A binder at this site on 4-carboxymuconolactone decarboxylase from Actinomycetota has to cover nonpolar surface while accommodating the charges scattered through it. The site's helices mix aliphatic side chains with acidic and basic ones, and an adjoining loop presents aromatic rings and backbone groups able to form hydrogen bonds.

Target sequence: MTEPSDELRRRGLERMAEVYGFEFQDGAGDFWRYTTDHLFADIWNRPGLSTRDRRLMIIGLLAATGTIDVLGIQLPAAYKNGELDEDELREIVIFLSHYVGWPTGAKLNTLVEEVIGRGR

Starting nanobody (VHH): EVQLVESGGGLVQPGGSLTLSCAASGFRIIYNIMAWYRQAPGKKRELVAGIVTAGFTYYDDSVKGRFTISRDNAKNSVYLQMNSLRAEDTAVYYCARAWSWGSIDDVDVWGQGTLVTVSS

A model of the two together, with the target as the first chain:
């Protein structure tokens, strides 16, 4: 009884949960459909880059755009999944602060140190 | 010290409303997954609702449309507005901080719980 679109949606939601570290309830609308059925079901599953590689690219992008609320999802997920450890997270703060500026770097540092504190 | 303190439980008639509050200390709720769980007599502790930074929320099907999870970042507090209460909602309600809401094992901080009794 599962249609191909239902299988894509299921795969996309499963991949979102793996990437973000929490289960998403299904949503409606075209943006959600492209997010689940394509971005996560296909693009995040392409073999050319690891999840960690894609994560690092996204962290850099979010820091550069000042999208701190989404970094609050990405950083704990990377840590819990074992993609990035404490030392690597701190290196990311130092490196990105030099590119995005110290005010944004300070916010990034606050997030990283909170995540590390939880993990101890 | 990391702490979660619930309040607002009590006795209410079917169809009534309650607001549960959870005050957090020792960390900032804005960058964390926060959730409400409940445990009815003789049952396992179950996820009721969750909220994460960026505004994503989760609701168990049994409470969707009746309960609303929210947060006040300035007060560092999470709320559960419970409307149209039913006898089946009788339980001890727990505030939680978690790495994920997909598994209870991913909860890293529990509150002490607040009893909600829905009875004539």

Residues are numbered sequentially along each chain, without an antibody numbering scheme. All structures are predicted, and each effect comes from comparing computed interfaces rather than from measurement. Each mutant is made from, and judged against, the best design so far, called the template.

## Mutant 1: position 99

Swapping tryptophan 99 to glutamine is expected to reduce affinity greatly. The CDR3 tryptophan rests against the target's Pro76, Tyr79, Lys80, Val115 and Arg118, whereas the mutant cannot be placed reliably. A smaller, polar amide probably cannot replace the broad indole ring on this helical surface.

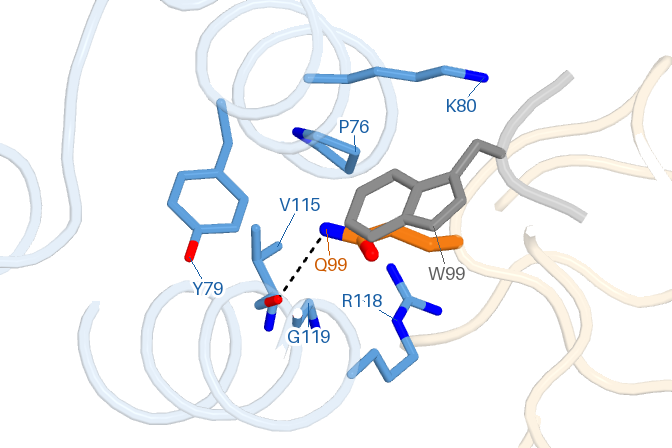
Tryptophan 99 (gray) to glutamine (orange), with target Pro76, Tyr79, Lys80, Val115 and Arg118 in blue. Throughout, dashed lines are the polar contacts of just the one model drawn; a bond that most other predictions lack is treated as absent in the text.

## Mutant 2: positions 56 and 97

With phenylalanine 56 to glutamate and arginine 97 to threonine, the modelled interface deteriorates sharply. In the template, Phe56 in CDR2 meets target Phe24, and Arg97 in CDR3 lies against target Arg118 despite their like charges. No dependable pose emerges, and losing either contact could be responsible.

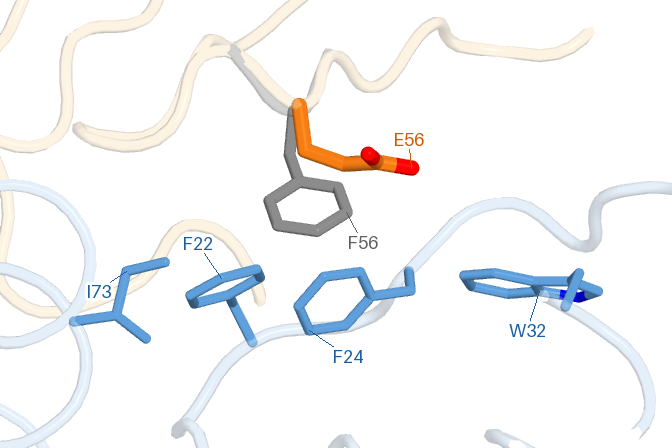
Phenylalanine 56 to glutamate, with target Phe22, Phe24, Trp32 and Ile73.

## Mutant 3: positions 99 and 101

Combining tryptophan 99 to arginine with tryptophan 101 to isoleucine makes binding far less likely, by the model. The template's Trp101 touches target Phe22 and hydrogen-bonds to the Glu23 backbone. The mutant's placement is uncertain, but removing both rings plausibly weakens CDR3's hold on helices and loop alike.

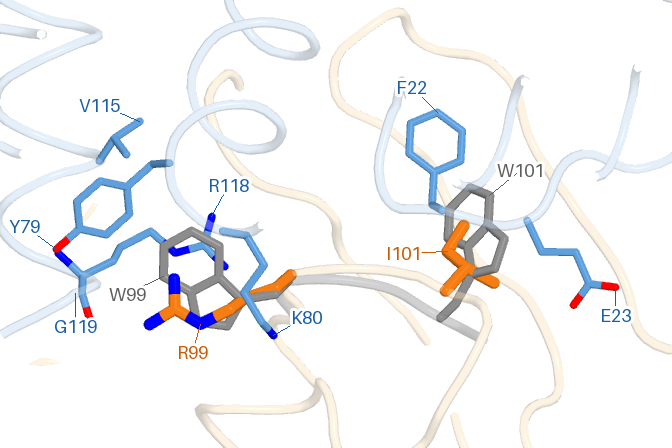
Tryptophan 99 to arginine and tryptophan 101 to isoleucine, overlaid on the template's pose, with target Phe22, Glu23, Tyr79 and Arg118.

## Mutant 4: positions 27 and 99

A large reduction in affinity is expected from phenylalanine 27 to arginine plus tryptophan 99 to glutamine. Phe27 in CDR1 only grazes target Glu114, and the mutant's contacts are unresolved. Given mutant 1, the glutamine could account for the loss alone.

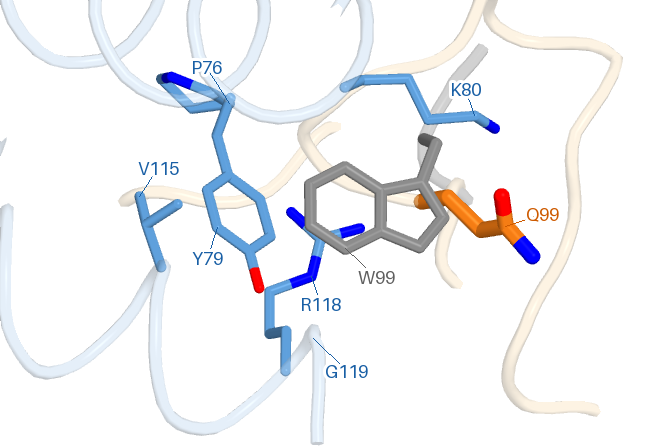
Tryptophan 99 to glutamine, overlaid on the template's pose, with target Pro76, Tyr79 and Arg118.

## Mutant 5: position 99

On changing tryptophan 99 to leucine, the modelled interface deteriorates severely. Leucine keeps the position nonpolar, yet the nanobody finds no convincing orientation. The target patch around Pro76 and Val115 apparently needs a large, flat partner as well as a hydrophobic one.

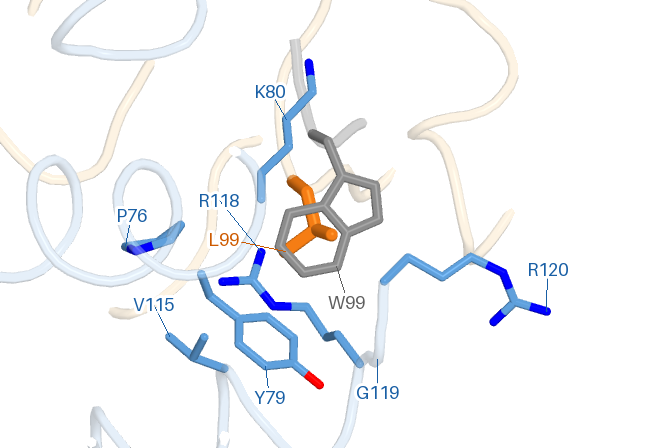
Tryptophan 99 to leucine, with target Pro76, Tyr79, Val115 and Arg118.

## Mutant 6: positions 56 and 100

The mutant carrying phenylalanine 56 to tyrosine and serine 100 to tyrosine is much less likely to bind, by the model. The template's Phe56 contacts target Phe24, while its Ser100 hydrogen-bonds to the target's Gly21 backbone. Either the added hydroxyl at 56 or the bulk at 100 might interfere, but no reliable structure distinguishes them.

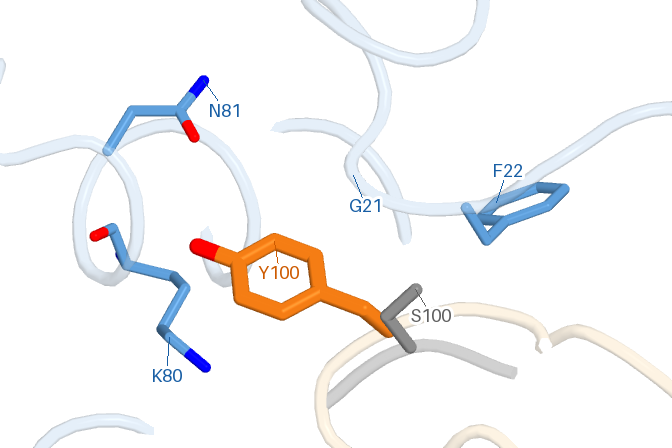
Serine 100 to tyrosine, overlaid on the template's pose, with target Gly21, Phe22, Lys80 and Asn81.

## Mutant 7: positions 31 and 100

Tyrosine 31 to phenylalanine with serine 100 to arginine leaves expected affinity about unchanged. Phe31 in CDR1 keeps the contacts with target Ile68 and Leu111. Arg100 trades serine's hydrogen bond for one to target Asn81 and lies along Gly21 and Lys80, while binder Asn32 loses its bond to target Glu114. Gains and losses may cancel, and the starting design remains the template.

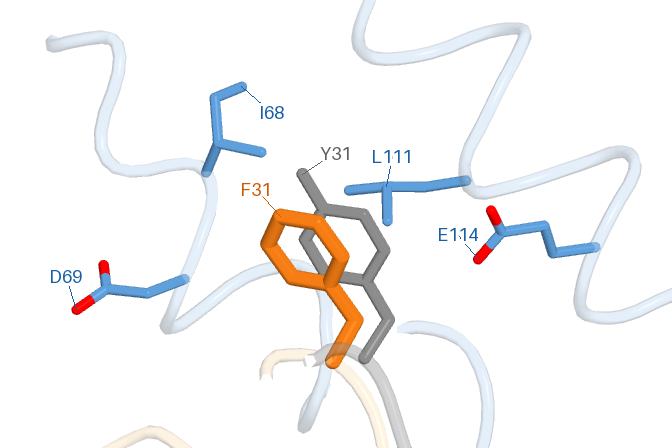
Tyrosine 31 to phenylalanine, with target Ile68, Asp69, Leu111 and Glu114.

## Mutant 8: position 53

Changing threonine 53 to tyrosine is expected to reduce affinity. This CDR2 threonine sits against target Asp69. The tyrosine's contacts cannot be assigned, but its ring may be too large so close to the helix.

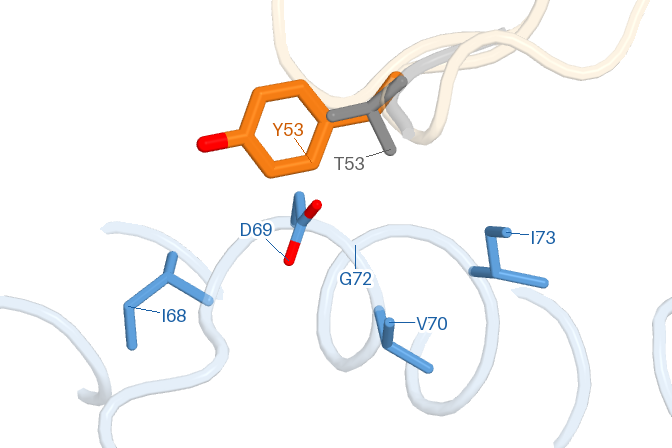
Threonine 53 to tyrosine, with target Asp69, Gly72 and Ile73.

## Mutant 9: positions 28 and 53

With arginine 28 to threonine and threonine 53 to alanine, the modelled interface improves. Ala53 retains the contact with target Asp69, while CDR1 position 28 goes from a backbone hydrogen bond with target Glu114 to a marginal touch. These contacts do not explain the gain. Both swaps enter the template.

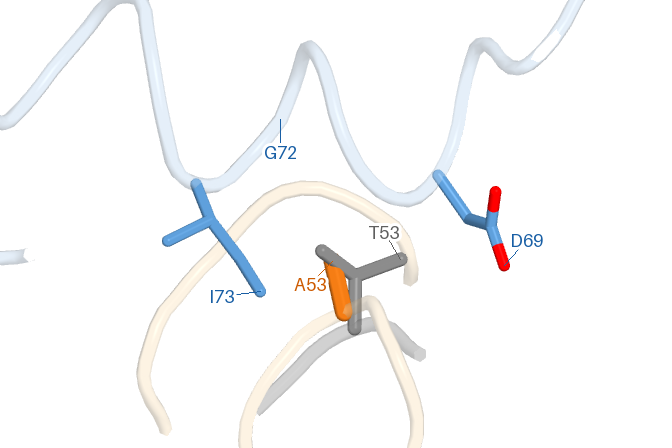
Threonine 53 to alanine, with target Asp69, Gly72 and Ile73.

## Mutant 10: position 99

Tryptophan 99 to leucine, repeated on the new template, makes binding far less likely, by the model. The indole here reaches target Gly119 as well as its earlier partners. Leucine again yields no trustworthy pose, presumably because it covers too little of this surface.

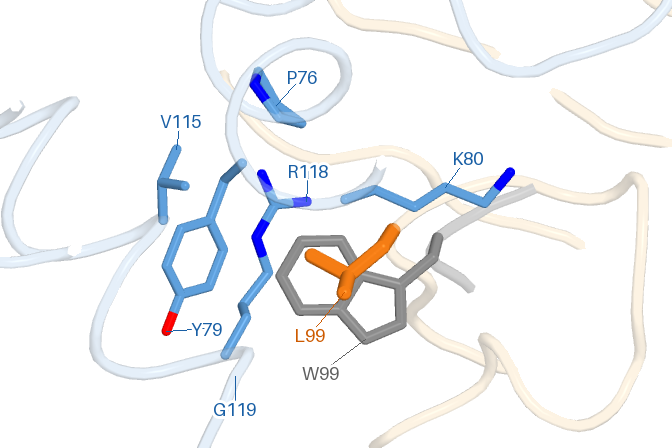
Tryptophan 99 to leucine, with target Pro76, Tyr79, Val115 and Gly119.

## Mutant 11: position 53

Reverting alanine 53 to threonine leaves the modelled interface about as good as before. Threonine adds a hydrogen bond to the target's Asp69 backbone and contacts with Gly72 and Ile73, without evident benefit. This suggests that the gain in mutant 9 owes more to position 28. The template keeps alanine.

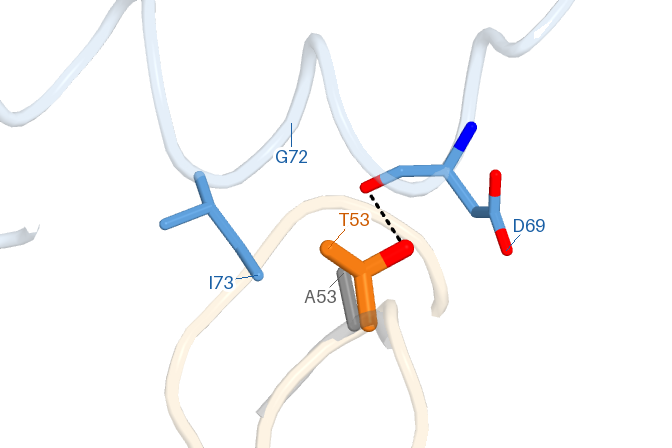
Alanine 53 to threonine, with target Asp69, Gly72 and Ile73.

## Mutant 12: position 102

Swapping glycine 102 to aspartate is expected to enhance affinity. The CDR3 glycine has no consistent partner, whereas aspartate meets target Phe22 and Glu23 and hydrogen-bonds to the latter's backbone. These additions seem to outweigh both the nearby negative charge of Glu23 and a lost salt bridge between binder Asp106 and target Lys80. The swap is carried forward.

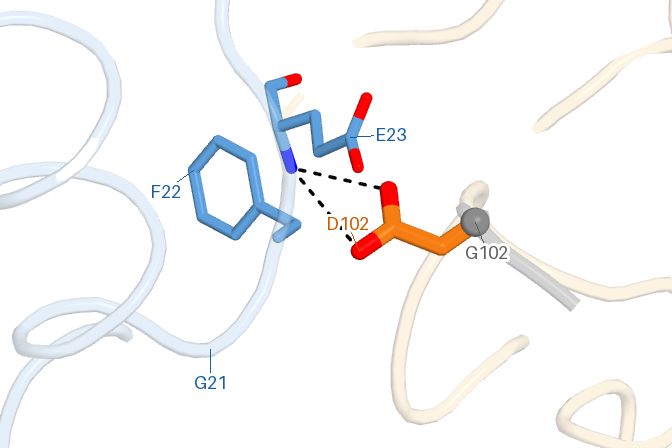
Glycine 102 to aspartate, with target Gly21, Phe22 and Glu23.

## Mutant 13: positions 54 and 58

After alanine 54 to leucine and tyrosine 58 to lysine, both in CDR2, the nanobody is about equally likely to bind, by the model. Leucine settles against target Val70, which alanine only brushes, and binder Ala53 gains contact with target Ile73. Lysine, like tyrosine, lies on target Gln25. The extra packing brings no net advantage, so the template stands.

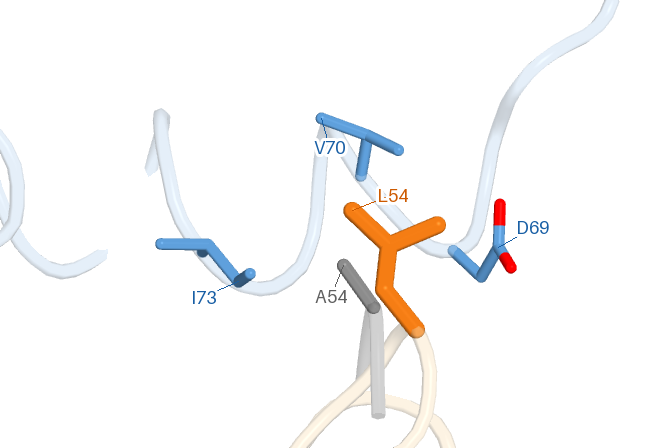
Alanine 54 to leucine, with target Asp69, Val70 and Ile73.

## Mutant 14: positions 54 and 57

When alanine 54 to leucine is paired with threonine 57 to isoleucine, the modelled interface improves. Leu54 again meets target Val70, and position 57 still just skims target Gln25. Binder Ala53 gains target Ile73, and binder Phe56 now reaches target Tyr20 and Phe22, suggesting that CDR2 sits more snugly. Neither swap is tested alone, and both join the template.

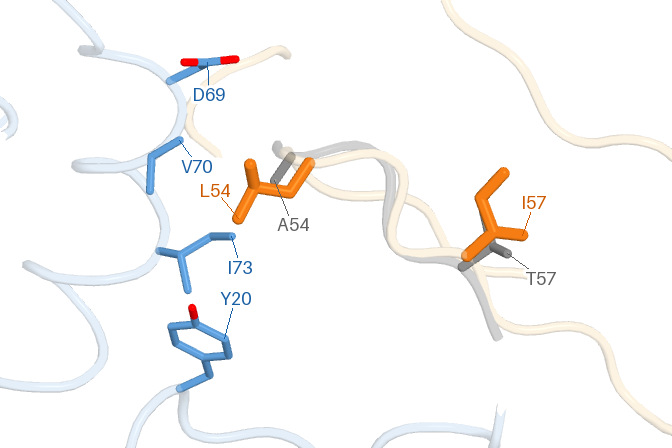
Alanine 54 to leucine and threonine 57 to isoleucine, with target Tyr20, Asp69, Val70 and Ile73.

## Mutant 15: positions 28 and 100

Together, threonine 28 to tyrosine and serine 100 to valine are expected to reduce affinity substantially. In this template, Thr28 makes a backbone hydrogen bond to target Glu114, and Ser100 touches target Phe22. The mutant has no well-defined pose, so the cause remains open. Size alone at 100 seems an unlikely reason, since mutant 7 accommodates arginine.

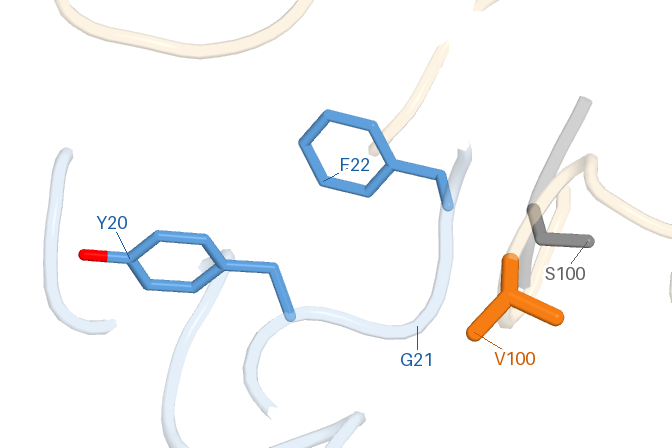
Serine 100 to valine, with target Tyr20, Gly21 and Phe22.

## Mutant 16: position 33

Isoleucine 33 to leucine makes the nanobody more likely to bind, by the model. Both isomers contact target Phe22 from CDR1, and binder Tyr31 loses its contact with target Leu111. Moving the side-chain branch may suit the ring better, although the contacts do not show why. The swap is kept.

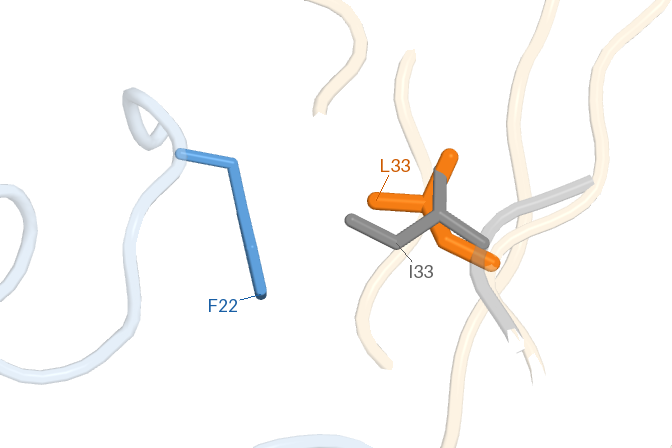
Isoleucine 33 to leucine, with target Phe22.

## The final design and the target's preferences

Mutant 16 is the best design overall, with a modelled interface greatly improved over the start. Its retained swaps give Thr28, Leu33, Ala53, Leu54, Ile57 and Asp102.

Final sequence: EVQLVESGGGLVQPGGSLTLSCAASGFTIIYNLMAWYRQAPGKKRELVAGIVALGFIYYDDSVKGRFTISRDNAKNSVYLQMNSLRAEDTAVYYCARAWSWDSIDDVDVWGQGTLVTVSS

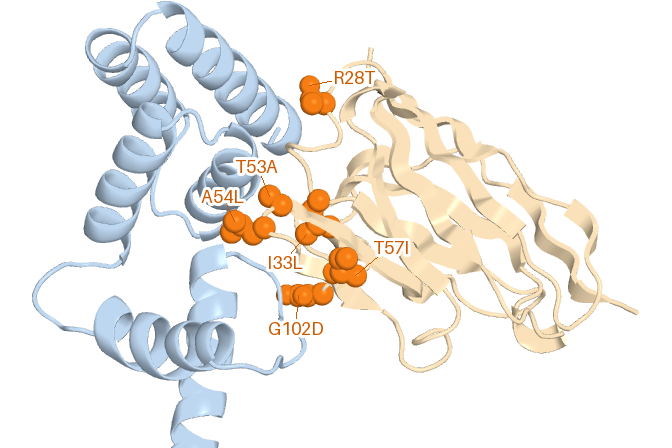
The final complex, with the target pale blue, the binder pale orange and side chains that differ from the start as orange spheres.

The predictions favor, above all, tryptophan at binder position 99, spread across the target's helices. Beside it, target Arg118 is held by hydrogen bonds from binder Asn32 and the Ala98 backbone, and by a salt bridge from Asp108, though these three go untested. Around target Phe22, the favored binder offers aliphatic Leu33 and Val52, aromatic Phe56 and Trp101, and an Asp102 that bonds to the loop's backbone. Facing target Asp69 and Val70, it has alanine or threonine at 53 and leucine at 54, the latter favored in company with Ile57.

The predictions argue against glutamine or leucine at 99 and a bulky ring at 53. Replacing the binder's Phe56, Arg97 or Trp101, or introducing Tyr28, Arg99, Tyr100 or Val100, also warrants caution, although that evidence comes only from paired swaps.